Interviewer: The target is the PhiH1 repressor-like protein from Halobacteria, possibly just one domain. Its sequence is: MMLLQLPTDRLILEELQDGRNLGANIADEIDRHKKTATKRLNQLEDYGLVRNIGRGVYEITPRGEIALAHIDEYDRESDQLEALIESEIESTE

The starting binder is a nanobody, numbered sequentially rather than by an antibody scheme: EVQLVESGGGLVQPGGSLRLSCAASGYISGIEVMGWYRQAPGKGREFVAAIYSNGRTVYADSVKGRFTISRDNSKNTVYLQMNSLRAEDTAVYYCAAREKGSYRWAYWGQGTQVTVSS

Predicted starting complex, target first:
Amino acid sequence: MMLLQLPTDRLILEELQDGRNLGANIADEIDRHKKTATKRLNQLEDYGLVRNIGRGVYEITPRGEIALAHIDEYDRESDQLEALIESEIESTE
Amino acid sequence: EVQLVESGGGLVQPGGSLRLSCAASGYISGIEVMGWYRQAPGKGREFVAAIYSNGRTVYADSVKGRFTISRDNSKNTVYLQMNSLRAEDTAVYYCAAREKGSYRWAYWGQGTQVTVSS
């Protein structure tokens, strides 16, 4: 189940689009407390949008890239963003 | 390891209905999402519908209002009820499953053919 918290989740994904990064650095770059950023990173990882590759280093996944590309269409009361992700993740042959 | 077996495909006239089943077996405790994709001849794989462990459903726009995905947890089976079928629904329908935290659909069934023809 996917419930995004904006703008924080968008900012995290944008930072990781520039390359893998430490959670602490992400928190500093987006001007959030480390605890807040860590909670959101864990939730985004549960959604499969980012992954922890070890030692607190995160990277964006293909799902995360699609989510970010369509994030302006996110609506908490709609499944449209999720459907877009599923439509694109398997159509990229 | 998870195995998925589809059934229920067949030949049906436009406007008709079919119900597909997908039985899951093996180590299913980590599965967060099950769903359906379809592939028509000469086309890429297209998302149809998904159901999450908490019961939330997601549908492609092309099937909204006509198809319903559901799950019977006692049988580890997911269903796709397809109503008001059209020629463009003709495809091989694949069941798929995704683990919690994963970004890819790791498990796929063999596919079941649905043909809508007058």
């Amino acid at each position: 189940m996917m419930l995004l918290q904006l703008p924080t989740d968008r900012l995290i994904l944008e930072e990781l689009q520039d390359g893998r990064n430490l959670g602490a650095n992400i928190a500093d770059e987006i001007d959030r407390h480390k605890k807040t950023a860590t909670k959101r990173l864990n939730q985004l990882e549960d959604y499969g949008l980012v992954r922890n590759i070890g030692r607190g280093v995160y990277e964006i996944t293909p799902r995360g890239e699609i989510a970010l590309a369509h994030i302006d269409e996110y609506d908490r009361e709609s499944d449209q963003l999720e459907a877009l992700i599923e439509s694109e993740i398997e159509s990229t042959e | 390891e998870v195995q998925l077996v589809e059934s229920g495909g067949g030949l049906v006239q436009p406007g008709g209905s079919l119900r597909l089943s997908c039985a899951a077996s093996g180590y299913i405790s980590g599965i967060e999402v099950m769903g359906w994709y379809r592939q028509a001849p000469g086309k890429g794989r297209e998302f149809v519908a998904a159901i999450y462990s908490n019961g939330r459903t997601v549908y492609a726009d092309s099937v909204k209002g006509r198809f319903t995905i559901s799950r019977d947890n006692s049988k580890n089976t997911v269903y796709l009820q397809m109503n008001s079928l059209r020629a463009e629904d003709t495809a091989v329908y694949y069941c798929a499953a995704r683990e919690k935290g994963s970004y890819r659909w790791a498990y796929w069934g063999q596919g079941t053919q649905v043909t809508v023809s007058s």

What is the site like?

Designer: Largely helical and acidic, including the target's Asp46, Asp79, Glu82, Glu86 and Glu90. Every structure and binding effect here is computed, and none is measured.

Interviewer: Val58 in the binder's CDR2 rests against target Asp79, Glu82 and Ala83. Is the predicted effect of V58K on affinity positive, negative or null?

Designer: Strongly negative, with no reliable binding pose. Lysine suits the surrounding charge but is probably too long for this spot.

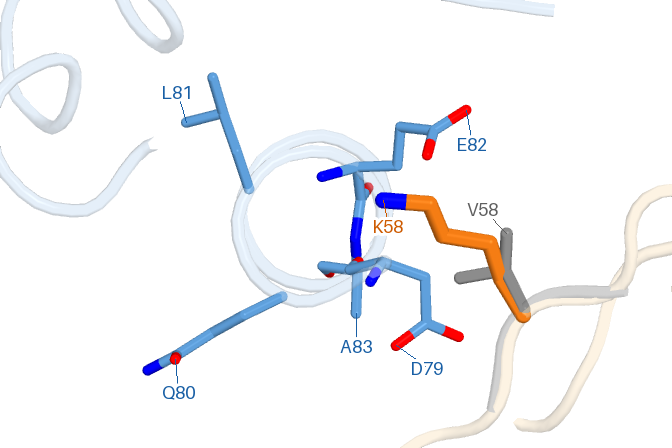
V58K on the earlier pose near target Asp79, Glu82 and Ala83, with the old side chain gray, the new orange and target residues blue. In every panel, a dashed line is a polar contact in that particular model; the text follows the consensus of the predictions, so the two can differ.

Interviewer: Tyr52 in CDR2 grazes target Glu82 and Glu86, and Lys100 in CDR3 grazes target Asp46. Is Y52W+K100R predicted to at least equal the current lead?

Designer: Yes, it roughly matches it. Trp52 lies against Glu82, while Arg100 finds no lasting partner. The lead stays unchanged.

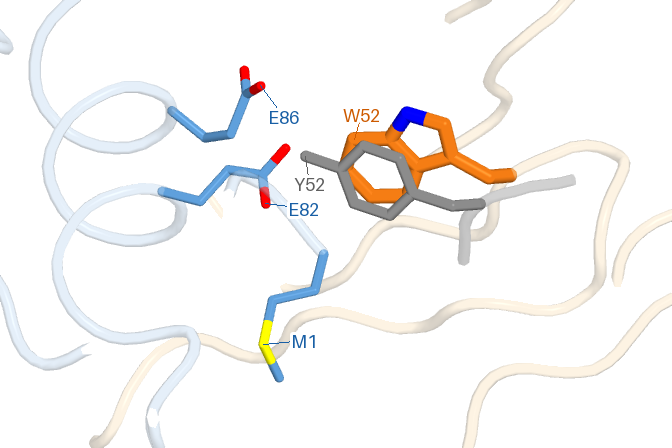
Y52W with target Met1, Glu82 and Glu86.

Interviewer: Trp105 in CDR3 hydrogen-bonds to target Glu86 and packs against it and Glu90. Does W105L impair modelled binding?

Designer: Yes, severely, and no convincing pose emerges. Leucine lacks both the broad ring and its hydrogen-bond donor, and either could matter.

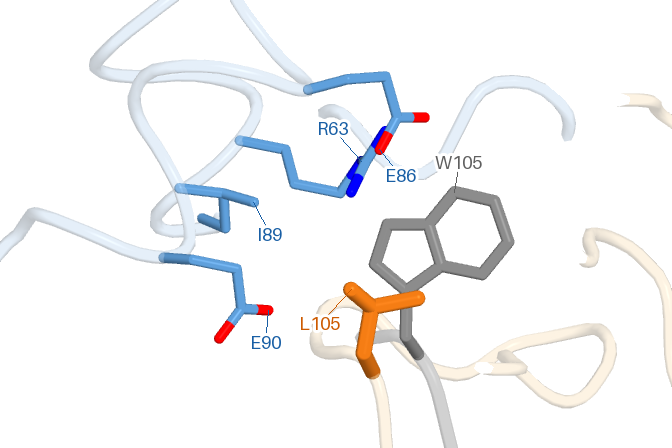
W105L with target Arg63, Glu86, Ile89 and Glu90.

Interviewer: Is W105Y, at that same contact, likely to strengthen binding?

Designer: No, it is predicted to weaken it greatly, again without a reliable pose. Tyrosine is aromatic and can donate a hydrogen bond, so tryptophan's particular size and geometry seem important.

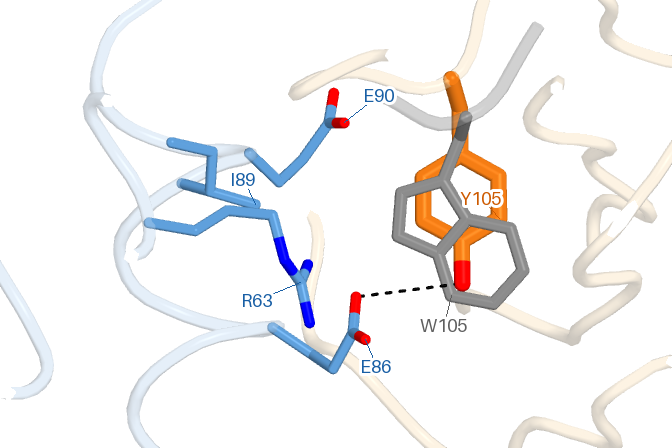
W105Y with target Arg63, Glu86, Ile89 and Glu90.

Interviewer: Glu32 in CDR1 has no stable contact with the target. What is the predicted effect of E32F?

Designer: Positive, and this mutant becomes the current lead. Phe32 brushes target Met1, Asp46 and Tyr47. The binder's Lys100 now packs against Asp46, while its Tyr103 stops packing against target Arg63. Removing a negative charge near an acidic surface may help as much as adding the ring.

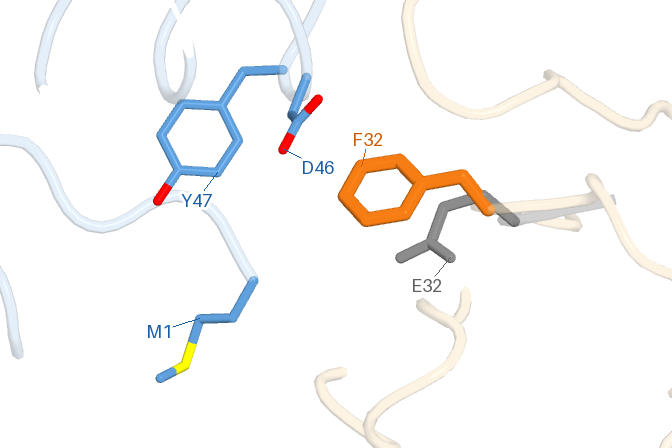
E32F with target Met1, Asp46 and Tyr47.

Interviewer: Tyr103 in CDR3 lies on target Thr61 and Pro62, its backbone bonded to Arg63, and Trp105 still holds Glu86 and Glu90. Can Y103F+W105K keep up with the current lead?

Designer: No, the prediction falls far short, with no trustworthy pose. Losing Trp105 could explain that, so Phe103 cannot be judged separately.

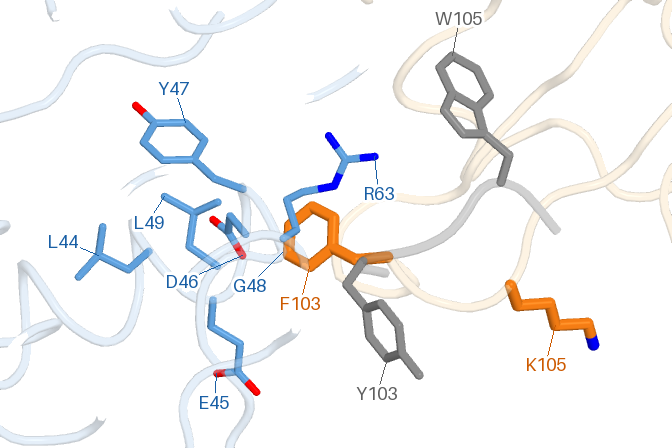
Y103F+W105K on the earlier pose, with target Asp46, Tyr47 and Arg63 among the residues shown.

Interviewer: Arg56 in CDR2 touches target Met1, bonds to Ser78's backbone and forms a salt bridge with Glu82. Gly101 in CDR3 makes a backbone-to-backbone hydrogen bond with target Asp46. Is binding impaired by R56S+G101F?

Designer: Yes, badly in the prediction, which gives no dependable pose. Serine gives up the salt bridge and phenylalanine may crowd the backbone contact, so either could be responsible.

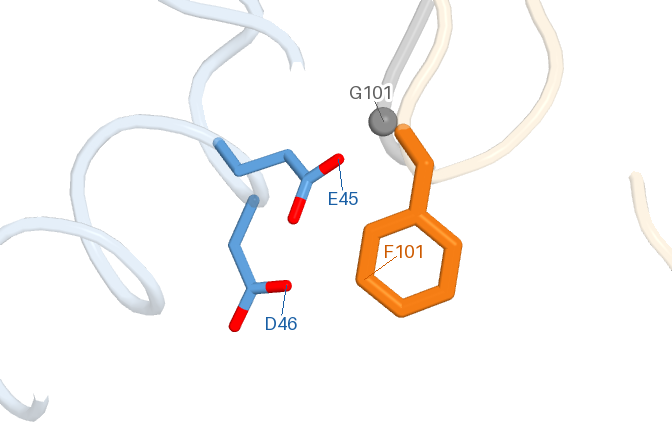
G101F with target Glu45 and Asp46.

Interviewer: Back to Val58, against target Asp79, Glu82 and Ala83. Is V58L likely to strengthen binding?

Designer: No, predicted binding is far weaker, with no clear pose. Both charged and nonpolar longer side chains fare badly, which suggests limited room.

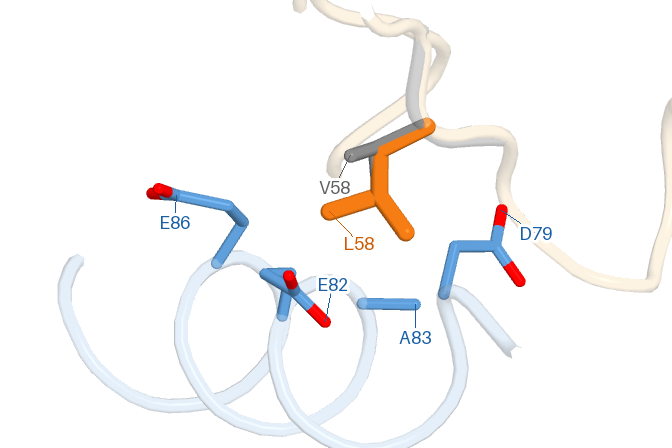
V58L on the earlier pose near target Asp79, Glu82, Ala83 and Glu86.

Interviewer: R56I replaces only the arginine that meets target Met1, Ser78 and Glu82. Positive, negative or null?

Designer: Strongly negative in the model, and no pose is convincing. Isoleucine, like serine, lacks the reach and positive charge that probably suit this acidic patch.

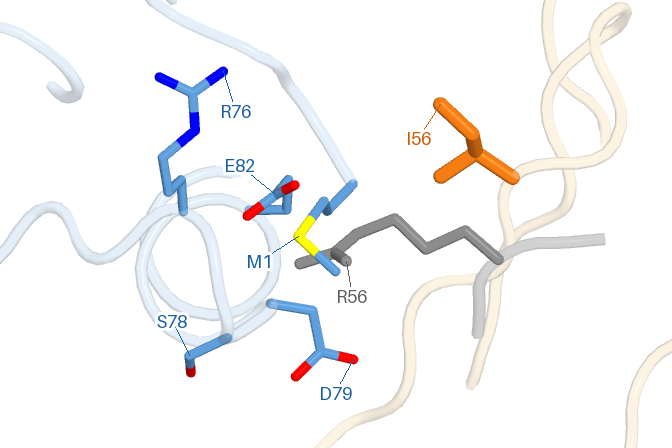
R56I with target Met1, Ser78, Asp79 and Glu82.

Interviewer: G101N changes the glycine bonded to target Asp46's backbone. Does it at least match the current lead?

Designer: No, it is predicted to fall short. Asn101 only skims target Glu45 and Asp46, and the backbone bond is gone. The binder's Lys100 loses its packing on Asp46, though Tyr103 regains its packing on target Arg63. A side chain here probably hinders the loop's close approach.

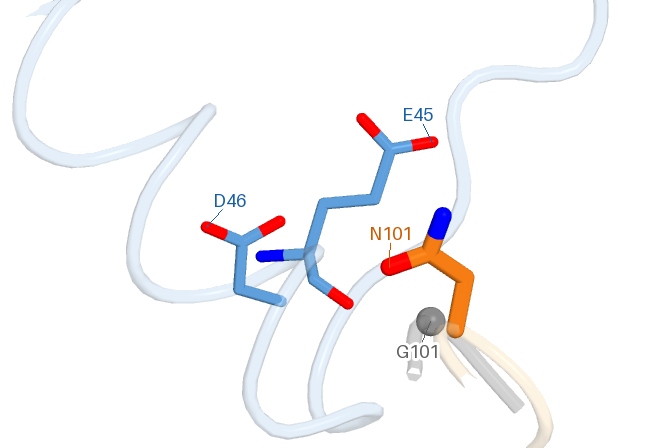
G101N with target Glu45 and Asp46.

Interviewer: In the current lead, Lys100 lies against target Asp46 and forms a salt bridge with it. Does K100L impair binding?

Designer: Yes, predicted binding drops sharply, leaving no reliable pose. The charge probably matters, consistent with arginine being tolerated in the earlier double mutant.

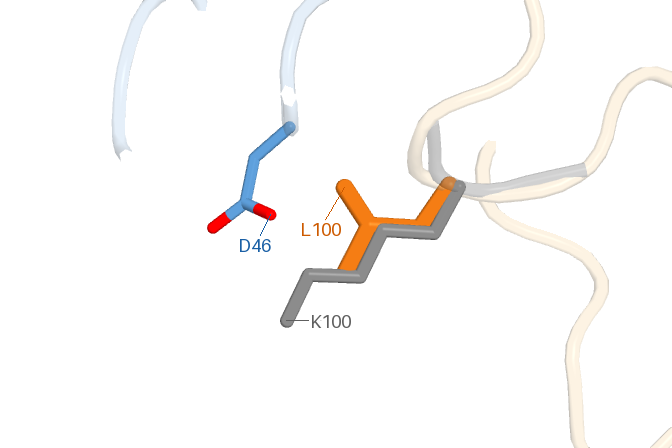
K100L on the earlier pose beside target Asp46.

Interviewer: Tyr59 in CDR2 hydrogen-bonds through its backbone to target Asp79. Is Y59W likely to strengthen binding?

Designer: No, it is expected to weaken it greatly, and no credible pose appears. Tryptophan has the same backbone, so the contact doesn't explain this. Its bulk may disturb the strand.

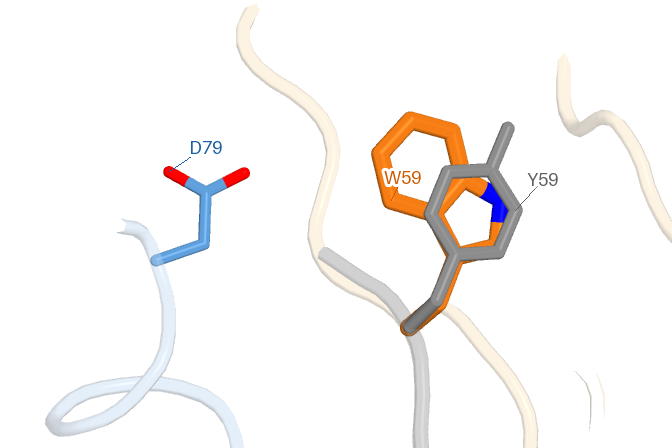
Y59W beside target Asp79.

Interviewer: V58A+Y59T changes both neighbors, the valine against target Asp79, Glu82 and Ala83 and the tyrosine bonded to Asp79. What is the predicted effect?

Designer: Positive, and both edits join the current lead. Ala58 packs only against Glu82, and Thr59 keeps the backbone bond. The binder's Phe47 gains contact with target Ala83 and Ser87, and its Tyr52 with target Met1. Smaller side chains may let this face settle closer, though neither edit can be credited alone.

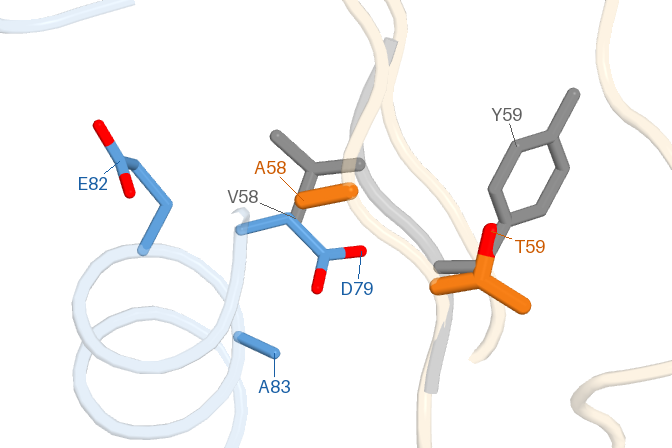
V58A+Y59T with target Asp79, Glu82 and Ala83.

Interviewer: Val33 in CDR1 makes no consistent target contact. Does V33T hold the current lead's level?

Designer: Yes, it about matches it in the prediction, but isn't carried forward. Thr33 also stays clear of the target. The binder's Arg98 loses its salt bridge to target Glu86, apparently at little cost.

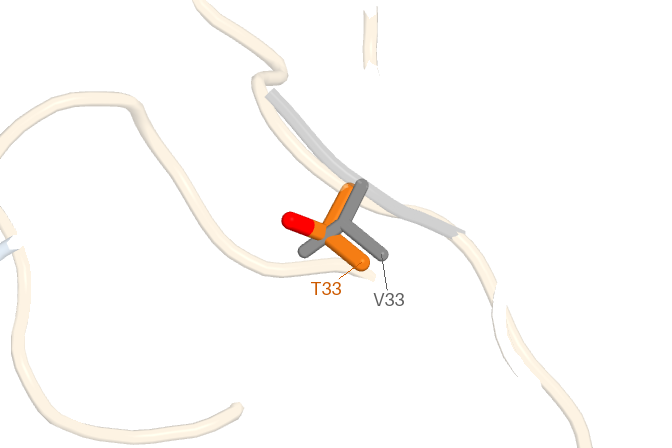
V33T, with no target residue close enough to draw.

Interviewer: Besides that bridge, Arg98 in CDR3 bonds to target Tyr47's backbone and packs against Arg63 despite their like charges. Is binding impaired by R98K?

Designer: Yes, heavily in the model, with no dependable pose. Lysine keeps the charge, so arginine's flat, hydrogen-bonding guanidinium group is probably what counts.

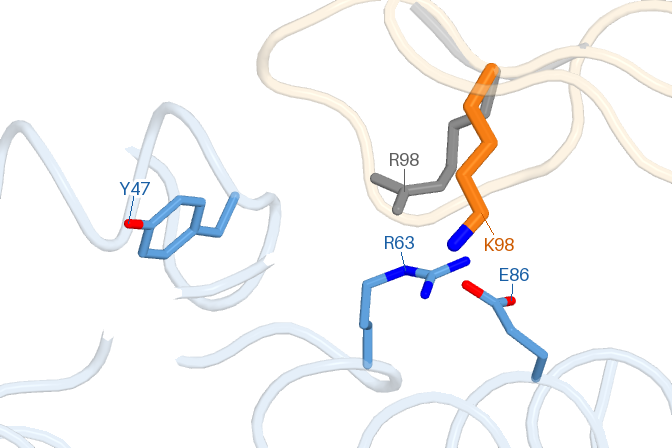
R98K on the earlier pose near target Tyr47, Arg63 and Glu86.

Interviewer: Tyr52 now packs against target Met1 and Glu82 and hydrogen-bonds to Glu86. Is Y52D likely to strengthen binding?

Designer: Yes, it is predicted to, and this mutant becomes the current lead. Asp52 touches Met1 and bonds to its backbone. The binder's Val33 and Ala50 also reach Met1, and its Arg56 meets target Leu3. Phe47's contact with target Ser87 and Arg98's bridge to Glu86 are lost. Replacing the large ring probably opens room for the target's N-terminus, which aspartate can hold.

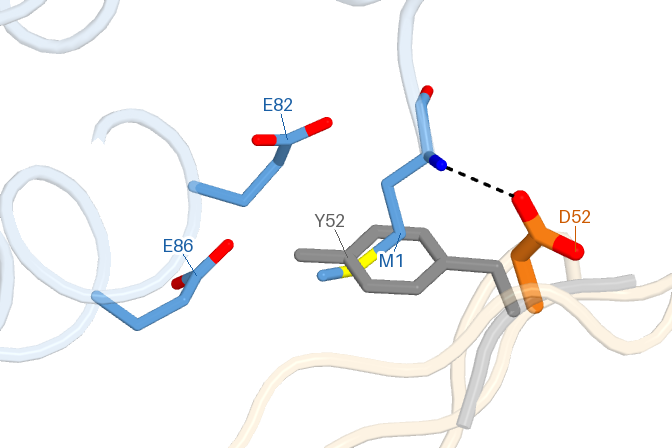
Y52D with target Met1, Glu82 and Glu86.

Interviewer: With Val33 now against target Met1, what is the predicted effect of V33T?

Designer: Strongly negative. Thr33 has no lasting target contact. The binder's Ala50 stops packing on Met1, Asp52 loses its bond to Met1, and Gly101 loses its bond to target Asp46, although Arg56 picks up Met1. The once neutral edit now seems to put a polar hydroxyl where methionine needs a nonpolar surface.

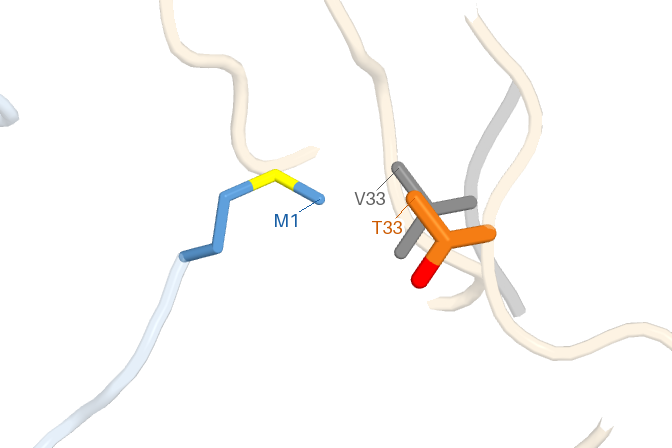
V33T beside target Met1.

Interviewer: Ser102 in CDR3 lightly touches target Tyr47, Gly48 and Arg63, while Trp105 holds Glu86 and Glu90. Is S102G+W105T at least as good as the current lead?

Designer: No, it is predicted to fall far short, and the pose changes. Gly102 grazes target Asp46 and Tyr47, and Thr105 grazes Met1 and Glu82. Losing tryptophan is the likelier cause, but the edits aren't separated.

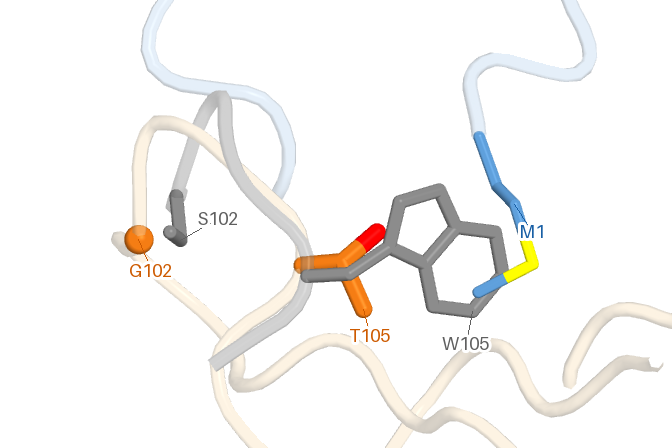
S102G+W105T near target Met1, with the old binder laid onto the new pose.

Interviewer: Which design comes out best overall?

Designer: E32F+Y52D+V58A+Y59T, predicted to bind far better than the start, with a confidently modelled interface. Its sequence is: EVQLVESGGGLVQPGGSLRLSCAASGYISGIFVMGWYRQAPGKGREFVAAIDSNGRTATADSVKGRFTISRDNSKNTVYLQMNSLRAEDTAVYYCAAREKGSYRWAYWGQGTQVTVSS

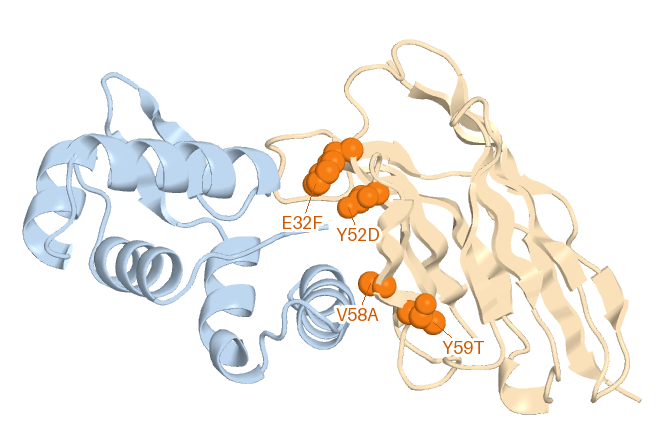
The final complex, with the target pale blue, the binder pale orange and side chains that differ from the start as orange spheres.

Interviewer: What does this target want from a binder?

Designer: The predictions favor Trp105 against target Glu86 and Glu90, Arg98 beside target Tyr47 and Arg63, and a positive residue at 100 followed by Gly101 at target Asp46. Around target Met1, they favor nonpolar Phe32, Val33 and Ala50, with Asp52 bonding to its backbone and Arg56 kept nearby. Facing target Asp79 and Glu82, they favor small residues at 58 and 59.

The binder's Tyr103 covers target Thr61 and Pro62. In the framework, Tyr37, Arg45, Phe47 and Trp108 meet the target's Ala83-to-Glu90 stretch, and Lys64 pairs with target Asp79, though no mutant probes those framework positions.

The predictions argue against replacing Trp105, Arg98 or Arg56, enlarging 58, 59 or 101, and making 33 polar once it touches Met1. Even on this acidic surface, a positive charge seems useful only where its shape fits.